# Designing a minibinder for a glutaredoxin family protein

The surface covered by this binder lies near the C-terminal end of a glutaredoxin family protein from Planctomycetia. It consists of an arginine-rich β-strand, a short loop and a helix carrying leucines and another arginine. All structures and outcomes described here come from computational prediction, not from measurement.

Target sequence: MRGEGLRMSWNWLTFWRPQKKLTEWQVVMYTRHGCHLCEQAWQQLEQAQQCYHFALHQVDIDSEARLAREYGACVPVVVINGRVRFRGLLNPVLLKRLLEGASAQRP

Starting binder, 67 residues: QKNWYAQFEEDDLIVFMMEMSDGTPVYAFYDKKTGKFKVALDVDKPEYVVDKYRDEVAEIIEEYLAQ

Here is the predicted structure of the unmutated complex.
Amino acid sequence: MRGEGLRMSWNWLTFWRPQKKLTEWQVVMYTRHGCHLCEQAWQQLEQAQQCYHFALHQVDIDSEARLAREYGACVPVVVINGRVRFRGLLNPVLLKRLLEGASAQRP
Amino acid sequence: QKNWYAQFEEDDLIVFMMEMSDGTPVYAFYDKKTGKFKVALDVDKPEYVVDKYRDEVAEIIEEYLAQ
């Protein structure tokens, strides 16, 4: 049965071909309950994590009034290594560009 | 101007996005090193440039960089 599953694995490995893992990267998604775009972004981040192995965390912005004021109009917000990289929509094409560029670079 | 916002940012690039009234996305790719930008309808094909939004994008970029 896994002969055809191997083709699915080949597509996954062929599409995501990191030159090196990004294990020192800290990726934080600021999110809010009931945010459909946040749910989609999280699924994309979990899939990318399987290939690049970065640390991945969620922060609920309603846990602190400061976060809700700062990010409430633009969740999901994805912060990578302390810098905001995405707001509103986690664009998969731009995420792929970012991760592929980083994994091809020298340490 | 319209609903432009900074959707993505890295060291050399900022990508702004807005939706037309029918929901069609429009992208502006700002090159931080050269200070030049391009407006395109497809995030995968920034070489297919459009001129329609150039003046409002220039204003939005200027406002973004001033903050």

In the starting model, the binder's first strand pairs with the target strand at R85 and R87, while the binder's F8 rests against target F86, L94 and L98. Every change is made in the binder, and each trial is compared with the reference, the best design up to that point.

## The first strand

Problem: Trial 1 makes the change E10K near the end of the binder's first strand. How does the prediction respond?

Solution: Predicted binding is much weaker. In the reference, E10 forms a salt bridge with R97 on the target helix, whereas the lysine variant cannot be placed reliably on the target. Reversing the charge probably turns an attraction into a repulsion.

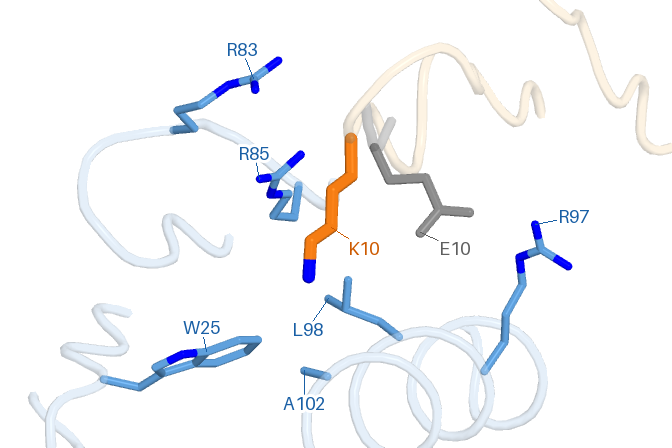
E10K overlaid on the reference pose near target R83, R85 and R97, with the old side chain in gray, the new one in orange and target residues in blue. Throughout, dashed lines are the polar contacts of just the one model drawn; the text counts only contacts that most of the models share.

Problem: Trial 2 combines Q7N+F8R+E10M, all on the first strand. What is the effect?

Solution: The modelled interface deteriorates sharply, and no dependable pose remains. Q7 had paired with the backbone of target R87, touched L89 and hydrogen-bonded to N91. Arginine at position 8 would bring charge to the hydrophobic patch of target F86, L94 and L98, and methionine cannot form the salt bridge to R97. Either could be costly, but this trial cannot separate the changes.

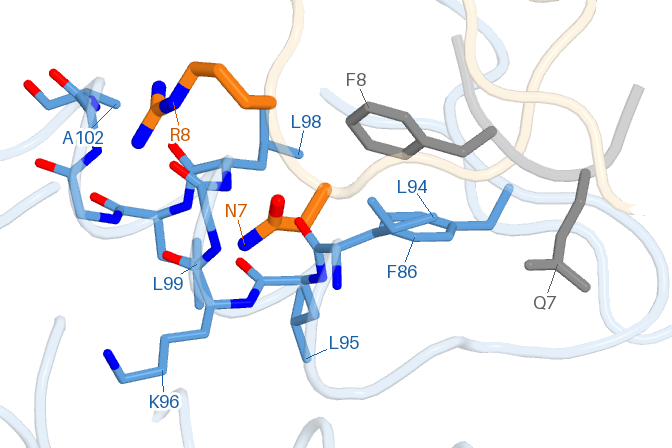
Q7N and F8R superimposed on the reference pose, with target F86, L94, R97 and L98.

Problem: Trial 3 shortens a first-strand acid with E9D. What happens to predicted binding?

Solution: It becomes far weaker. E9 holds target R85 through main-chain hydrogen bonds, and the variant has no clear binding mode. The charge is unchanged, but aspartate is less suited to β-strands than glutamate and may unsettle the pairing.

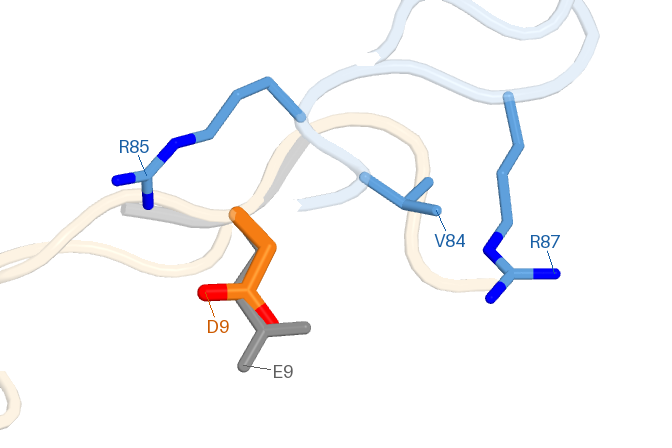
E9D beside target V84, R85 and R87.

Problem: Trial 4 tests A6Q, earlier in the same strand. How does it compare with the reference?

Solution: The change is predicted to impair binding. A6 makes a backbone hydrogen bond to target R87, while the position of the glutamine variant is uncertain. Glutamine offers the same backbone groups, so its extra bulk is a possible cause.

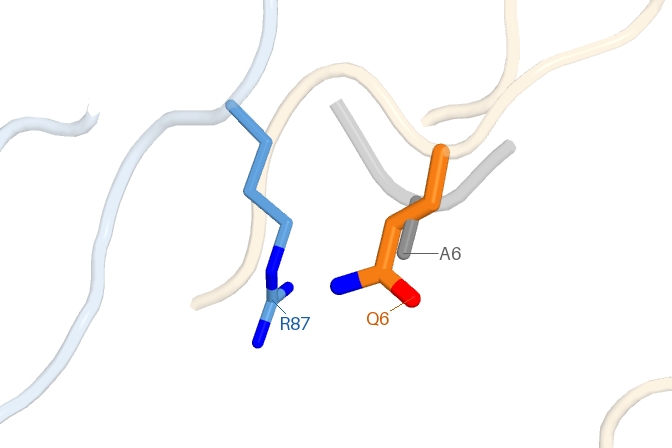
A6Q next to target R87.

## The face toward the target helix

Problem: Trial 5 introduces V15F on the binder's second strand. What does the aromatic ring do?

Solution: It makes predicted binding much weaker. V15 sits against target L94, and with phenylalanine the model finds no convincing arrangement. Both side chains are hydrophobic, which suggests that the ring is too large for the space.

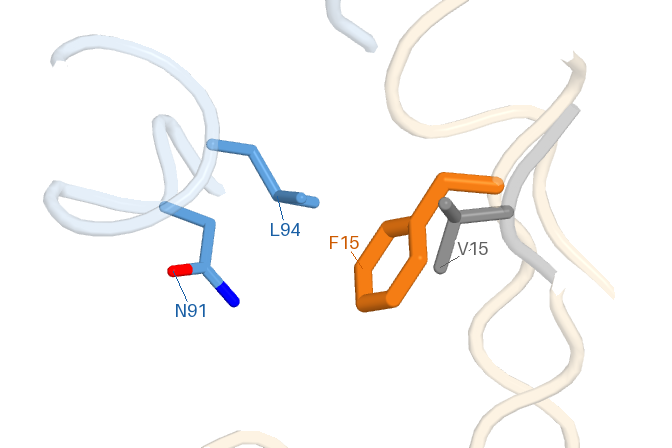
V15F laid onto the reference pose near target N91 and L94.

Problem: Trial 6 joins first-strand and loop changes in F8E+E9Y+V43W. How does the interface fare?

Solution: The modelled interface deteriorates severely, leaving no trustworthy pose. Glutamate would put a charge where F8 meets the target's hydrophobic patch. Tyrosine replaces the residue paired with target R85, and tryptophan adds bulk where V43 touches target V93 and L94. Burying a charge is a plausible problem, though no change is isolated.

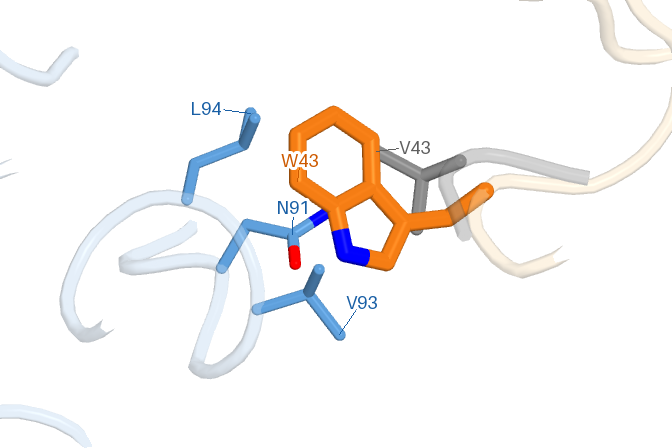
V43W overlaid on the reference pose, with target N91, V93 and L94.

## Along the target's arginine-rich strand

Problem: Trial 7 places D11L in the loop after the binder's first strand. What follows?

Solution: Predicted binding is weaker. D11 forms a salt bridge with target R83, which leucine cannot do, and the variant's placement is unreliable. This spot appears to prefer an acid to a hydrocarbon side chain.

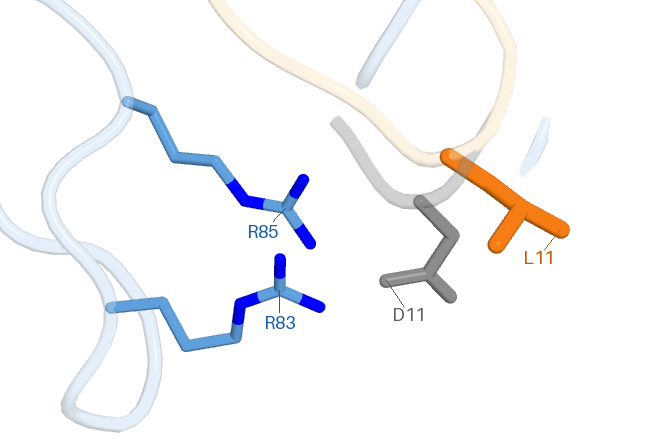
D11L near target R83 and R85.

Problem: Trial 8 adds a negative charge to the first strand with A6D. What is the result?

Solution: The modelled interface deteriorates. Although A6 makes a backbone hydrogen bond to the positively charged target R87, the aspartate variant settles into no clear pose. A nearby arginine does not guarantee a useful salt bridge, since the side chain must also fit and point toward it.

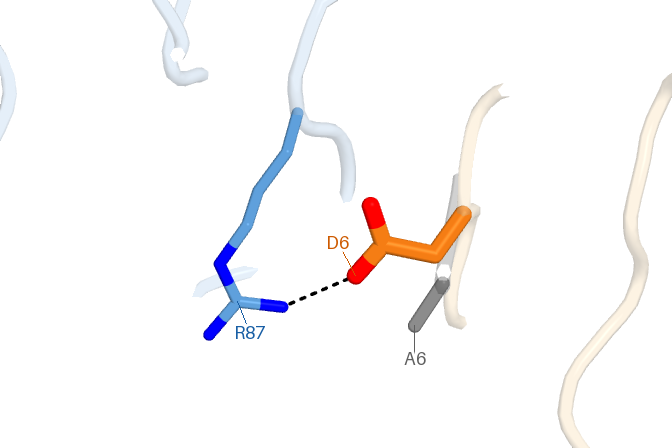
A6D alongside target R87.

Problem: Trial 9 gives that position a positive charge with A6K. How does this variant do?

Solution: Lysine is predicted to impair binding, and the pose that held A6 against target R87 is no longer dependable. Neutral, acidic and basic replacements have all fallen short, so charge alone is not the explanation. The small size of alanine may be what suits this position.

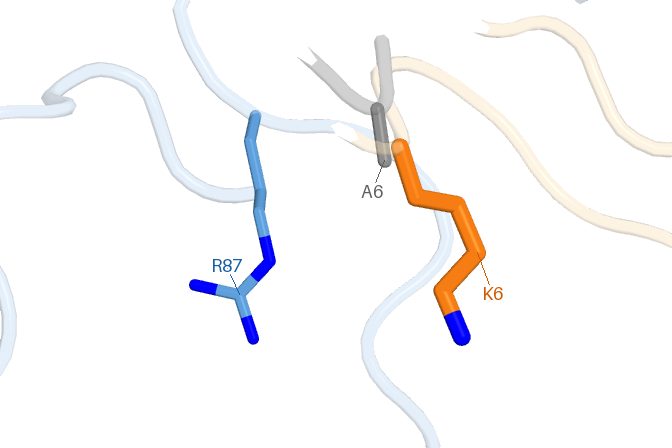
A6K with target R87.

## The hydrophobic patch

Problem: Trial 10 adds a hydroxyl group to a first-strand ring with F8Y. What does the model predict?

Solution: Predicted binding is stronger, and F8Y is carried into the new reference. Y8 lies against target F86, L94 and L98, just as F8 did. Tyrosine preserves the aromatic packing, but the unchanged contacts do not reveal why it does better.

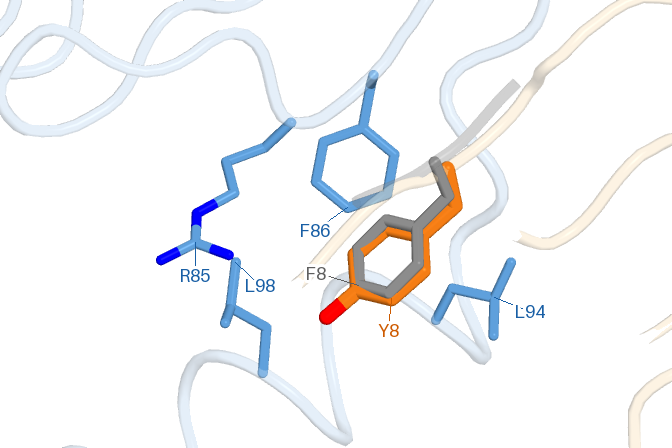
F8Y among target R85, F86, L94 and L98.

Problem: Trial 11 puts a flexible side chain on the second strand with V15M. How does it compare?

Solution: The modelled interface deteriorates greatly. The contact between V15 and target L94 gives way to an uncertain pose. Methionine and phenylalanine are both longer than valine and lack its β-branch, so a compact, strand-favoring residue seems to fit best.

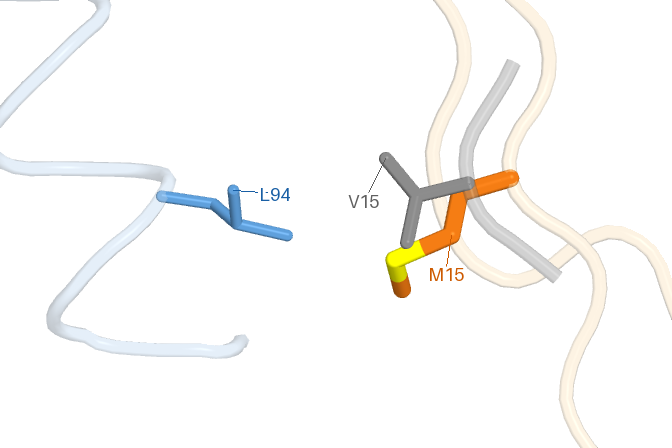
V15M beside target L94.

## Around the target loop

Problem: Trial 12 makes Q7R+E9R+Y27R on the binder's first and third strands. What is the outcome?

Solution: Predicted binding is far weaker, with no reliable placement. Q7 and E9 had paired with target R87 and R85, and Y27 had only grazed target N91. Adding arginines opposite an arginine-rich strand probably causes repulsion, although the share of each change is unknown.

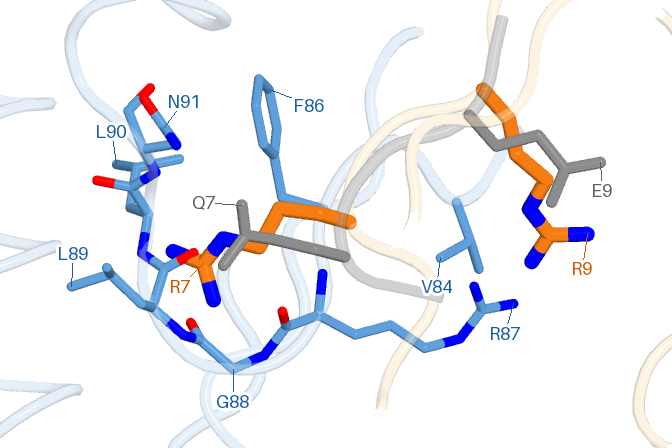
Q7R and E9R superimposed on the reference pose, with target F86, R87, L89 and N91.

Problem: Trial 13 alters the binder's first strand and helix with Y5H+Q7I+Y64H. What happens at the interface?

Solution: The modelled interface deteriorates. I7 keeps the main-chain pairing with target R87 but lacks the hydrogen bond that Q7 made to N91. Neither histidine holds a steady contact, whereas Y5 had brushed target R87, G88 and L89, and Y64 had hydrogen-bonded to R87. The backbone bond from A6 to R87 also disappears. Lost polar contacts may explain the decline, but no single change can be blamed.

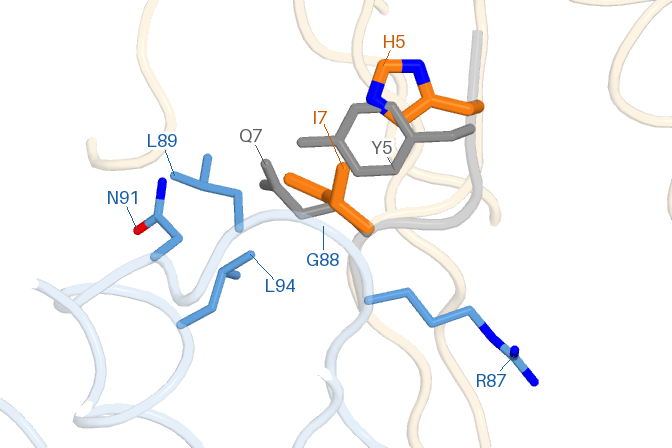
Q7I and Y5H near target R87, G88, L89 and N91.

Problem: Trial 14 tests Q7N by itself on the first strand. What does the shorter amide do?

Solution: It is predicted to improve binding, and Q7N joins F8Y in the reference. N7 retains the pairing with target R87 and exchanges the hydrogen bond to N91 for bonds to the backbone of R87 and L89. The binder's M17 now rests on target L89, while A6 loses its bond to R87. Asparagine seems to have the right reach for the loop's main chain. This also suggests that the loss in trial 2 came from F8R, E10M or both.

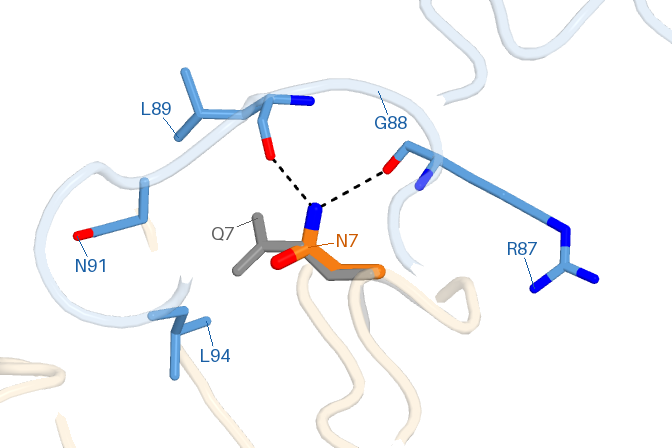
Q7N with target R87, G88, L89 and N91.

Problem: Trial 15 rewrites the middle of the first strand with N7L+Y8W+E9W. How does the design respond?

Solution: Predicted binding is much weaker, and the binder has no well-defined position. Leucine cannot make side-chain hydrogen bonds to the target loop. The tryptophans may also crowd the hydrophobic patch and the pairing at target R85, but these effects cannot be told apart.

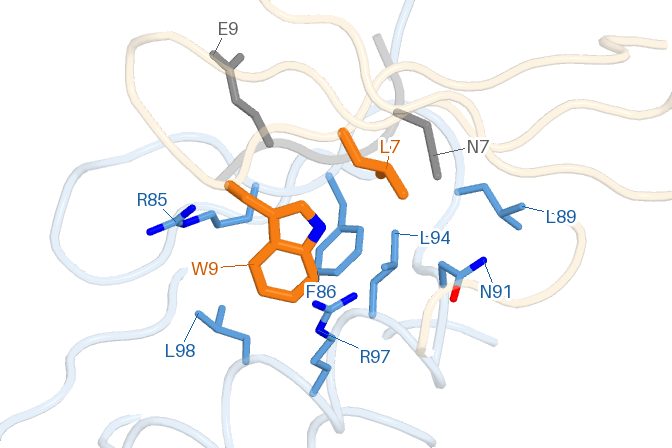
N7L and E9W near target R85, F86, L89 and N91.

## The acidic stretch and its surroundings

Problem: Trial 16 combines Y8I+E10R on the first strand with Y64E on the binder's helix. What is predicted?

Solution: The modelled interface deteriorates sharply, and no credible pose emerges. Isoleucine removes the ring from target F86, L94 and L98, and arginine replaces the acid paired with target R97. Y64 had been only in slight contact with target R87. The charge reversal echoes trial 1, though the other changes may contribute.

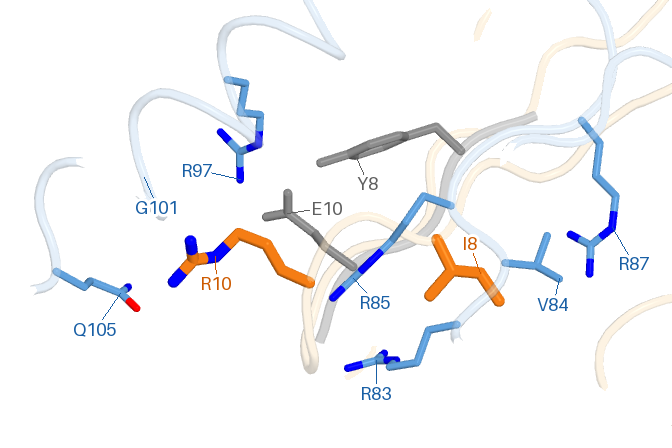
Y8I and E10R overlaid on the reference pose, with target R83, R85, R87 and R97.

Problem: Trial 17 lengthens an acid in the loop after the first strand with D12E. What is the effect?

Solution: Predicted binding is far weaker. Neither D12 nor E12 touches the target steadily, although the binder's Y27 loses a hydrogen bond to target N91. The contacts do not explain so large a drop. Aspartate may help shape the turn between the binder's strands.

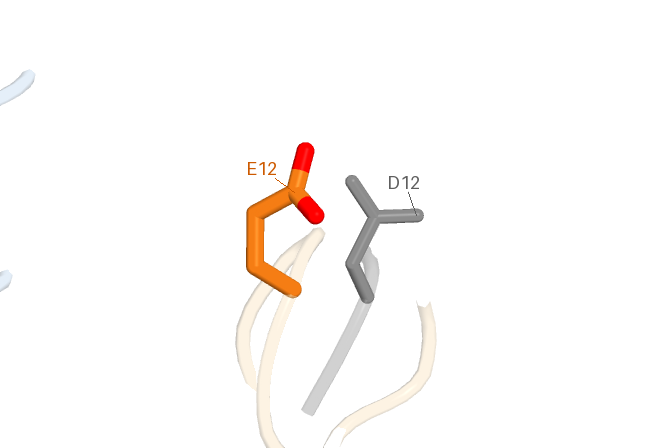
D12E, with no target residue close enough to be drawn.

Problem: Trial 18 makes E10D+A40Q+E59K on the binder's first strand, fourth strand and helix. How does it fare?

Solution: The modelled interface improves, and all three changes enter the reference. D10 keeps the salt bridge with target R97, and the binder's Y8 and L13 gain packing against that arginine. Positions 40 and 59 make no lasting target contact before or after. The shorter acid may draw R97 closer, but the credit belongs to the combination. The bond from Y27 to target N91 is lost here too, so its loss alone is unlikely to explain trial 17.

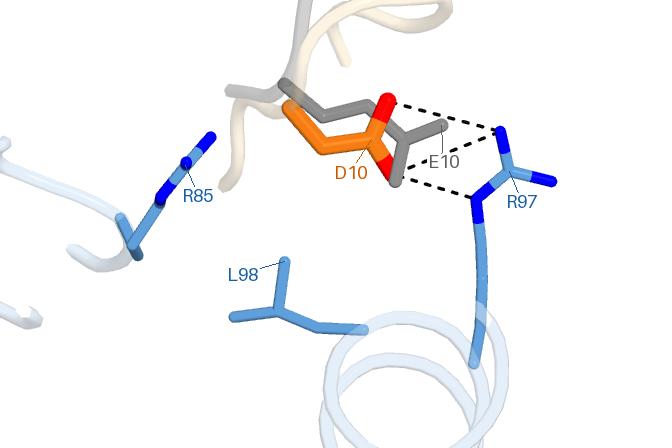
E10D near target R85, R97 and L98.

## The resulting complex

The best design overall carries Q7N+F8Y+E10D+A40Q+E59K. Its predicted binding is far stronger than that of the starting binder, and its interface is modelled with confidence.

Final sequence: QKNWYANYEDDDLIVFMMEMSDGTPVYAFYDKKTGKFKVQLDVDKPEYVVDKYRDEVAKIIEEYLAQ

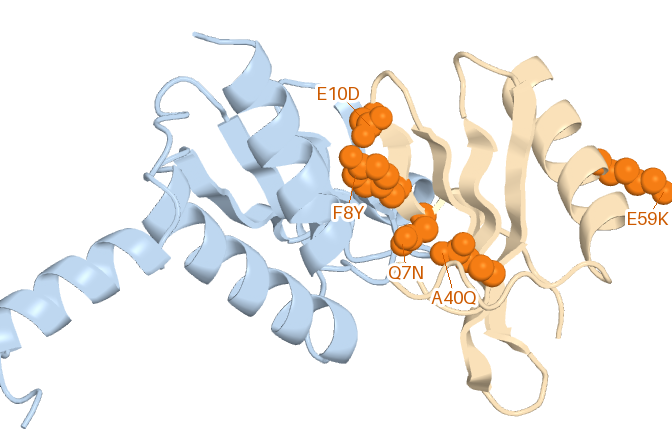
The whole final complex, with the target in pale blue, the binder in pale orange and side chains that differ from the start as orange spheres.

## What this target wants from a binder

The predictions favor a binder strand that pairs with target R85 and R87. Position 7 does best with asparagine, which hydrogen-bonds to the backbone of target R87 and L89, and position 9 does better with glutamate than aspartate. Position 8 favors tyrosine, lying against target F86, L94, R97 and L98. Around it, the binder's compact V15 meets target L94, M17 meets L89 and L13 meets R97.

Acids are favored at binder positions 10 and 11, opposite target R97 and R83. The binder's K32 remains close to the like-charged R83, and no trial tests it.

The predictions argue against positive charge at position 10, a hydrophobic residue at position 11, and larger side chains at positions 6 and 15. Charge at position 8 also looks unfavorable, though it appears only in combinations. Even conservative swaps need care: E9D and D12E both keep their charge, yet each is predicted to impair binding severely.